User: The target is 2,3-diketo-5-methylthio-1-phosphopentane phosphatase from Hyphomicrobiales, or possibly one domain of it.

Target sequence: MQVFSDFDGTISIQDVTDIVLSCFADSQWEDIEQEWKDGRIGSAECMRRQIPLIRATRHELDALLDTVAIDPGFVAFRDYCSESGLPVTVVSDGVDYFIRHVLALNGIRDLPVIANILTHRGVEGQDTYALAPSAATAGCSAGSGVCKCKVIGGIERQIYIGDGRSDFCVSGRAGLVFAKGKLAEYCRDQGISYIAFDDFTDLIPKMQAALPGIARAPRALLQSSIA

Starting nanobody: EVQLVESGGGVVQPGGSLRLSCAASGFTLGEFVSYWYRQAAGIERELIASIYNEDATHYVDSVKGRFTISRDNSENTMYLQMNSLRAEDTGLYYCATKDVSDPDSKKVWGQGTLVTVSS

The two are predicted to dock like this:
């Protein structure tokens, strides 16, 4: 059993990609976003078309990313999961560079991240950016959120944590769902079983209650019972 | 009611300065990305500067070094200090904001203030 978590609006306080685009991108990025919200394109195509619209140097981008906050309870949550033998992986339609930069600011350097890959070229005061899908998301043809469904192996046995529309597909299939925001509304409206949470501080006791047999178990006993 | 009201536009000679203000009501600017756009006659509105917080500002090349965006959260007001003005800076200047905590939010726009740079 593993924990899979969305990043933007789940671990991070705000949508990091939206902040970057809002601050630095040519305004066409919003029309592309509306296509995605209307269901006309998937999240991968949306992001692939938006990222080249960023008009910022690498330094300006990093300075903005330095200001991005994560949920203050997330570090404690990661530690709880580590002590409980629950691996954590970030699965995001967002940008690997943004996610890893923000995590590193909080002392988190080795968490697995499955996200789109940022490429960057700085030539004579002009920085250009492009986005490539990760190998794990290659071949996803469906709308928003379906890529996460295909990337998470054994999803019916896994824990999923999310907040938004990209998480809708996963929420109907994951073994245990923690949801806030639009995801919680979706789960309620669809009759999908979920546990509501406000932040990662709130999430810890709720996960402990849902998984009492895993928390703080002696490492030797858990490893010897692998089936 | 959410509103943005620009002020400070006017006529100025090349090389002069102007300070534009954008007062917000019905919401708190400090939680939003704030923008200045300009529109010259017959041209689409262009982004010229943005601010998320004091450490996260951006300028297009044509105004970098001459214009400074700032925000005073205690006055709920955003500013654009425009120095070394040129004839090509003439146009309608709009402020806008976006609530980045809600990915579904749309920009809120002001009505615009006219800046004319002429000799």
């Amino acid at each position: 059993m593993q924990v899979f978590s969305d990043f933007d609006g789940t671990i991070s306080i705000q949508d990091v990609t939206d902040i970057v685009l809002s601050c630095f991108a040519d305004s066409q990025w919003e029309d592309i976003e509306q296509e995605w919200k209307d269901g006309r394109i998937g999240s991968a195509e949306c992001m692939r078309r938006q990222i080249p619209l960023i008009r910022a140097t690498r330094h300006e981008l990093d300075a903005l990313l330095d200001t991005v906050a994560i949920d203050p309870g997330f570090v404690a949550f990661r530690d709880y999961c580590s002590e409980s033998g629950l691996p954590v992986t970030v699965v995001s339609d967002g940008v690997d560079y943004f996610i890893r930069h923000v995590l590193a600011l909080n002392g988190i350097r080795d968490l697995p991240v499955i996200a789109n890959i940022l490429t960057h070229r700085g030539v004579e005061g002009q920085d250009t950016y492009a986005l490539a899908p990760s190998a794990a998301t290659a071949g996803c043809s469906a709308g928003s959120g379906v890529c996460k469904c295909k990337v998470i192996g054994g999803i019916e046995r896994q824990i999923y944590i999310g907040d938004g529309r990209s998480d809708f597909c996963v929420s109907g299939r994951a073994g245990l769902v923690f949801a806030k925001g639009k995801l919680a509304e979706y789960c309620r409206d669809q009759g999908i079983s979920y546990i509501a949470f406000d932040d990662f501080t709130d999430l810890i006791p709720k996960m402990q209650a849902a998984l009492p047999g895993i928390a703080r178990a002696p490492r030797a006993l858990l490893q010897s019972s692998i089936a | 009611e959410v509103q943005l009201v620009e002020s400070g536009g006017g006529v100025v000679q090349p090389g002069g300065s102007l300070r534009l203000s954008c007062a917000a009501s019905g919401f708190t600017l400090g939680e939003f990305v704030s923008y200045w756009y300009r529109q010259a006659a017959g041209i689409e509105r262009e982004l010229i500067a943005s601010i998320y917080n004091e450490d996260a500002t951006h300028y297009v090349d044509s105004v970098k070094g001459r214009f400074t965006i700032s925000r005073d959260n205690s006055e709920n007001t955003m500013y654009l200090q425009m120095n070394s003005l040129r004839a090509e800076d003439t146009g309608l200047y709009y402020c806008a904001t976006k609530d980045v905590s809600d990915p579904d939010s749309k920009k809120v726009w002001g009505q615009g203030t006219l800046v004319t740079v002429s000799s």

Where does the nanobody sit?

Reply: On a mostly helical site. The target's Ile19, Cys23, Phe24 and Leu64 offer nonpolar surface, while its Asp18, Glu30, Lys37 and Lys182 offer charges. Numbering runs sequentially along each chain, without an antibody scheme. Every structure and outcome here is computed, and none is confirmed by experiment. Each variant is compared with the template, the best design so far.

User: True or false: glutamine in place of Asn53, in the binder's CDR2, strengthens predicted binding.

Reply: False; predicted binding is essentially unchanged. Both amides only graze the target's Thr67, so extra length alone seems to add nothing. The template keeps Asn53.

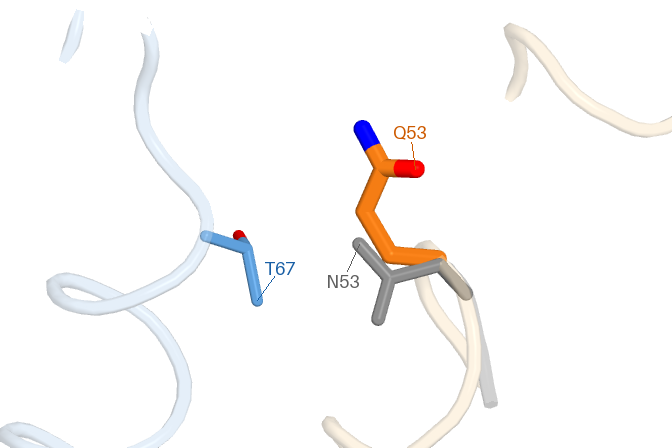
Glutamine (orange) in place of Asn53 (gray), with the target's Thr67 (blue). The close-ups each come from a single predicted structure, whose polar contacts are dashed; the description keeps to bonds found in a majority of the models.

User: State whether leucine in place of Asn53 is favourable or unfavourable.

Reply: Favourable, with a large predicted gain. Leucine rests against the target's Thr67, which asparagine hardly reaches, and its nonpolar side chain probably suits the threonine's methyl group. The binder's Pro103 also gains contact with the target's Asp18. This variant becomes the template.

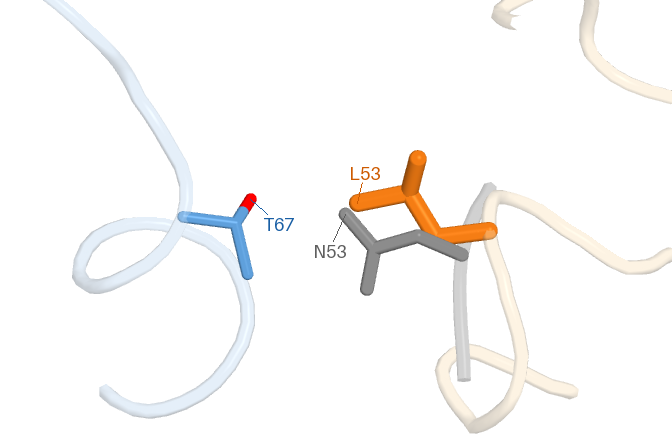
Leucine in place of Asn53, with the target's Thr67.

User: Does arginine in place of Lys98, in CDR3, sacrifice predicted binding strength?

Reply: No, predicted strength improves. Arginine keeps the salt bridge to the target's Asp18 and adds a hydrogen bond to its Ser22, plausibly because the broad guanidinium group can serve both partners. Arg98 is carried forward.

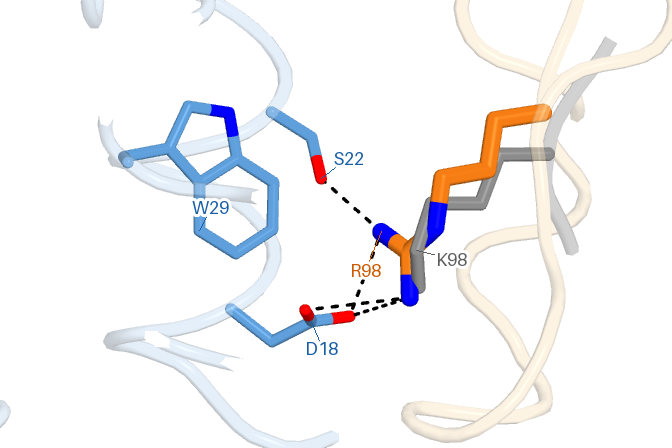
Arginine in place of Lys98, with the target's Asp18, Ser22 and Trp29.

User: What verdict would you give valine in place of Ser50, in CDR2, together with leucine in place of Arg98?

Reply: Unfavourable; predicted binding drops sharply. In the template, Ser50 hydrogen-bonds to the backbone of the target's Cys23, and Arg98 engages the target's Asp18 and Ser22. Neither new side chain can form such bonds, but the variant cannot be placed reliably on the target, and neither substitution can be blamed alone. The template stands.

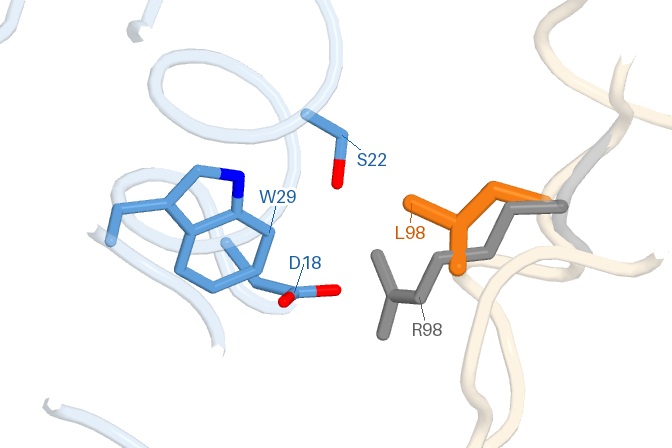
Leucine in place of Arg98, overlaid on the template's pose, with the target's Asp18, Ser22 and Trp29.

User: Are serine in place of Asp55, in CDR2, and lysine in place of Pro103, in CDR3, together expected to increase affinity?

Reply: Yes, an increase is expected. Binder position 55 makes no lasting contact either way. Proline lies against the target's Asp18, whereas lysine lies against its Asp15. Removing a negative charge and adding a positive one may suit this acidic stretch, though their contributions cannot be separated. Both enter the template.

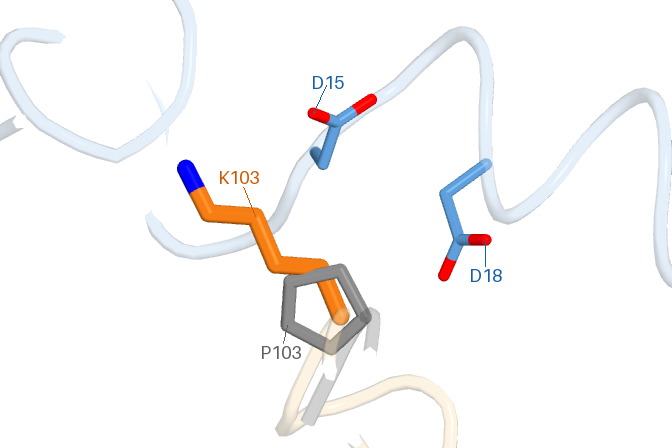
Lysine in place of Pro103, with the target's Asp15 and Asp18.

User: Does asparagine in place of Lys107, in CDR3, do anything to binding at all?

Reply: Yes, it greatly weakens predicted binding. The salt bridge to the target's Glu30 becomes a hydrogen bond from an uncharged amide, which suggests that the charge itself matters. Lys107 stays.

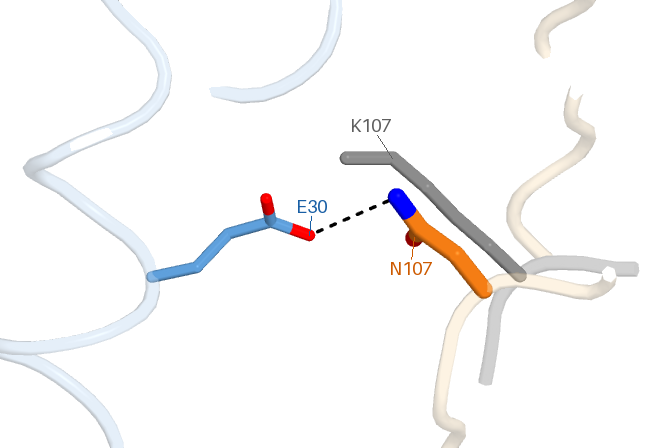
Asparagine in place of Lys107, with the target's Glu30.

User: True or false: alanine in place of Tyr52, in CDR2, strengthens predicted binding.

Reply: False; modelled binding gets much weaker. Tyrosine nestles against the target's Ile19, Cys23 and Leu64, while alanine only brushes the latter two. A methyl group is apparently too small to cover this nonpolar patch. The template keeps Tyr52.

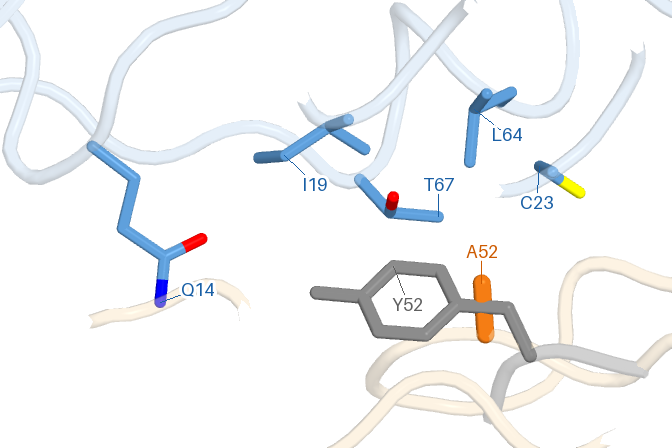
Alanine in place of Tyr52, with the target's Gln14, Ile19, Cys23, Leu64 and Thr67.

User: Is proline in place of Leu53 favourable or unfavourable?

Reply: Strongly unfavourable in the prediction. Leucine leans on the target's Thr67, but the proline variant has no dependable bound arrangement from which to read contacts. Proline restricts the backbone and lacks an amide hydrogen, so it may distort CDR2. Leu53 stays.

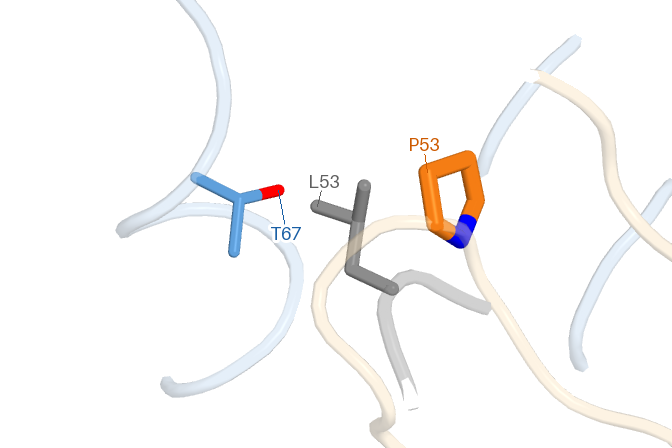
Proline in place of Leu53, overlaid on the template's pose, with the target's Thr67.

User: Does serine in place of Tyr35, in CDR1, sacrifice predicted binding strength?

Reply: Yes, a great deal of predicted strength is lost. Tyrosine presses against the target's Ser22 and hydrogen-bonds to its backbone; serine scarcely reaches it. Elsewhere, the binder's Tyr52 and His58 lose their packing against the target's Cys23 and Arg55, respectively. The binder's Arg98 trades its bond to the target's Ser22 for contact with Trp29 and a salt bridge with Glu33, both on the target. The ring may therefore help seat the wider interface. The template is unchanged.

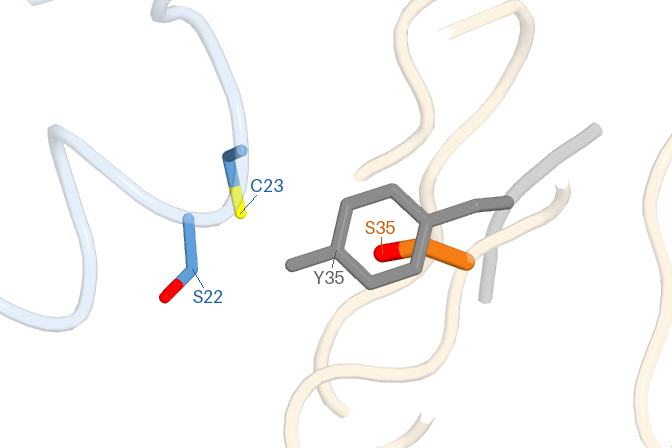
Serine in place of Tyr35, with the target's Ser22 and Cys23.

User: What is your verdict on phenylalanine in place of Tyr35?

Reply: Unfavourable; computed binding goes down, though less than with serine. The ring still meets the target's Ser22, but without the hydroxyl the bond to its backbone is gone. Together, these variants suggest that ring and hydroxyl both contribute. Tyr35 stays.

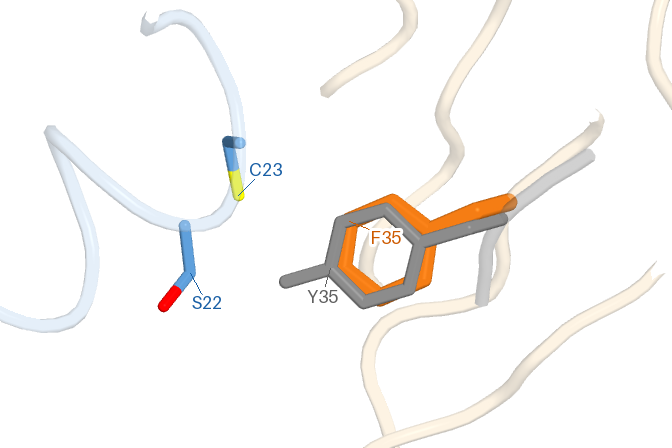
Phenylalanine in place of Tyr35, with the target's Ser22 and Cys23.

User: Are isoleucine in place of Ala56, in CDR2, and histidine in place of Ser101, in CDR3, together expected to increase affinity?

Reply: Yes, higher affinity is expected. Alanine only skims the target's Leu64, whereas isoleucine fits against its Phe24, Ala63 and Leu64. Histidine settles against the target's Gln14, which serine hardly meets. Fuller packing probably helps, but this variant cannot apportion the credit. Both join the template.

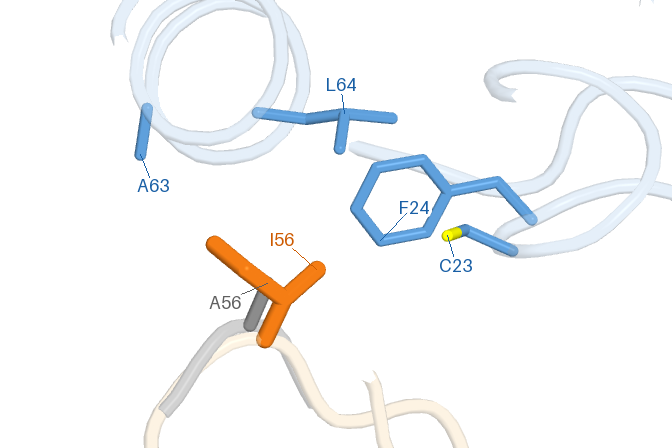
Isoleucine in place of Ala56, with the target's Cys23, Phe24, Ala63 and Leu64.

User: Does tryptophan in place of Ser50 affect binding at all?

Reply: Yes, it is predicted to weaken it severely. Tryptophan keeps the hydrogen bond to the backbone of the target's Cys23 and adds packing against that residue and neighbouring Phe24. However, the binder's Tyr52 loses the target's Cys23, and the binder's Ile56 leaves the target's Phe24 and Leu64 for its Thr67. The bulky ring seems to crowd out its neighbours, and packing gained by the binder's Tyr35 and Arg98 does not compensate. Ser50 stays.

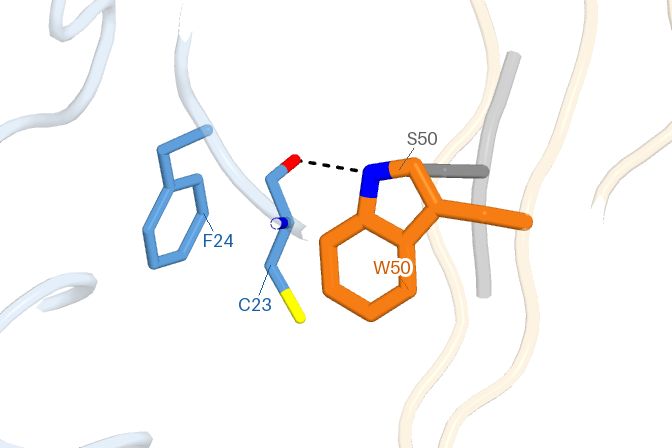
Tryptophan in place of Ser50, with the target's Cys23 and Phe24.

User: True or false: asparagine in place of Ser50 strengthens predicted binding.

Reply: False; predicted binding is about the same. Like serine, asparagine hydrogen-bonds to the backbone of the target's Cys23, so a compact polar side chain appears sufficient. The template keeps serine.

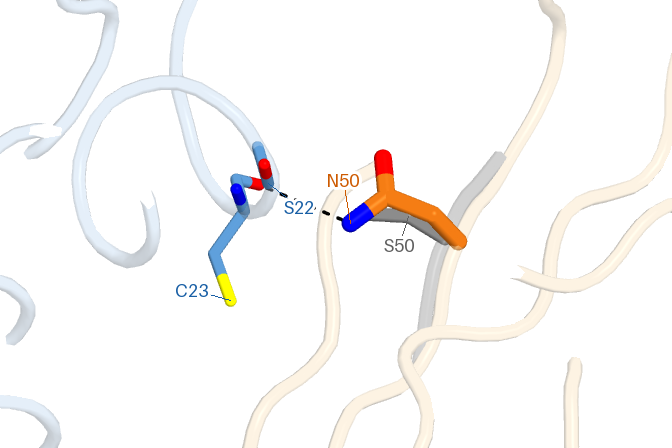
Asparagine in place of Ser50, with the target's Ser22 and Cys23.

User: State whether arginine in place of His101 is favourable or unfavourable.

Reply: Neither; it looks neutral in the prediction. Histidine sits against the target's Gln14 and arginine only grazes it, suggesting that this contact is not critical. His101 stays.

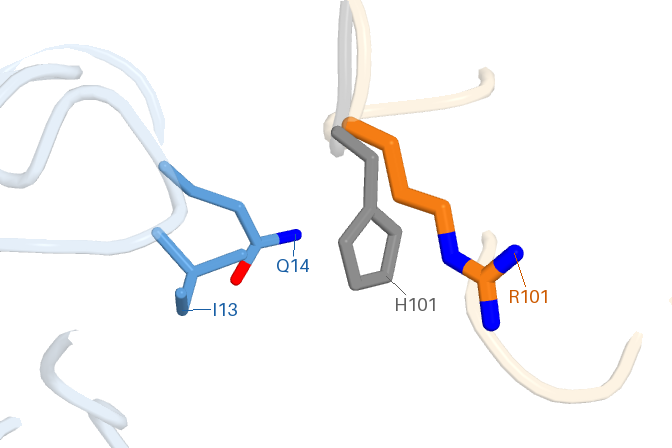
Arginine in place of His101, with the target's Ile13 and Gln14.

User: Which design ranks best overall?

Reply: The one carrying Leu53, Ser55, Ile56, Arg98, His101 and Lys103. Its predicted binding is far better than the starting nanobody's, and its interface is modelled with confidence.

Its sequence: EVQLVESGGGVVQPGGSLRLSCAASGFTLGEFVSYWYRQAAGIERELIASIYLESITHYVDSVKGRFTISRDNSENTMYLQMNSLRAEDTGLYYCATRDVHDKDSKKVWGQGTLVTVSS

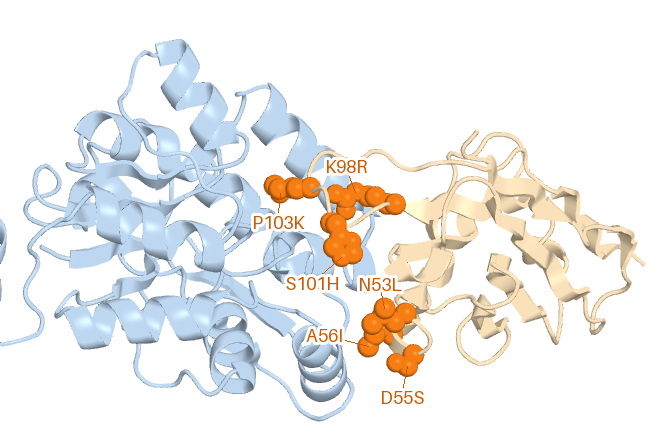
The whole final complex, with the target pale blue, the binder pale orange and the side chains that differ from the start as orange spheres.

User: What does this target want from a binder?

Reply: The predictions favour nonpolar packing from CDR2: a large ring at 52 over the target's Ile19, Cys23 and Leu64, and leucine at 53 against its Thr67. Isoleucine at binder position 56 extends that packing, though its gain is seen only alongside histidine at 101.

They also favour hydrogen bonds to the target's backbone at Ser22 and Cys23, from tyrosine at binder position 35 and a compact polar residue at 50. In CDR3, they favour positive charges facing the target's acids: arginine at 98 for Asp18, lysine at 107 for Glu30, and possibly lysine at 103, which bridges to the target's Glu33 in the final model.

On the binder, the predictions argue against shrinking Tyr35 or Tyr52, removing the hydroxyl at 35, neutralising 107, putting proline at 53 or a bulky ring at 50, and making 50 and 98 nonpolar together.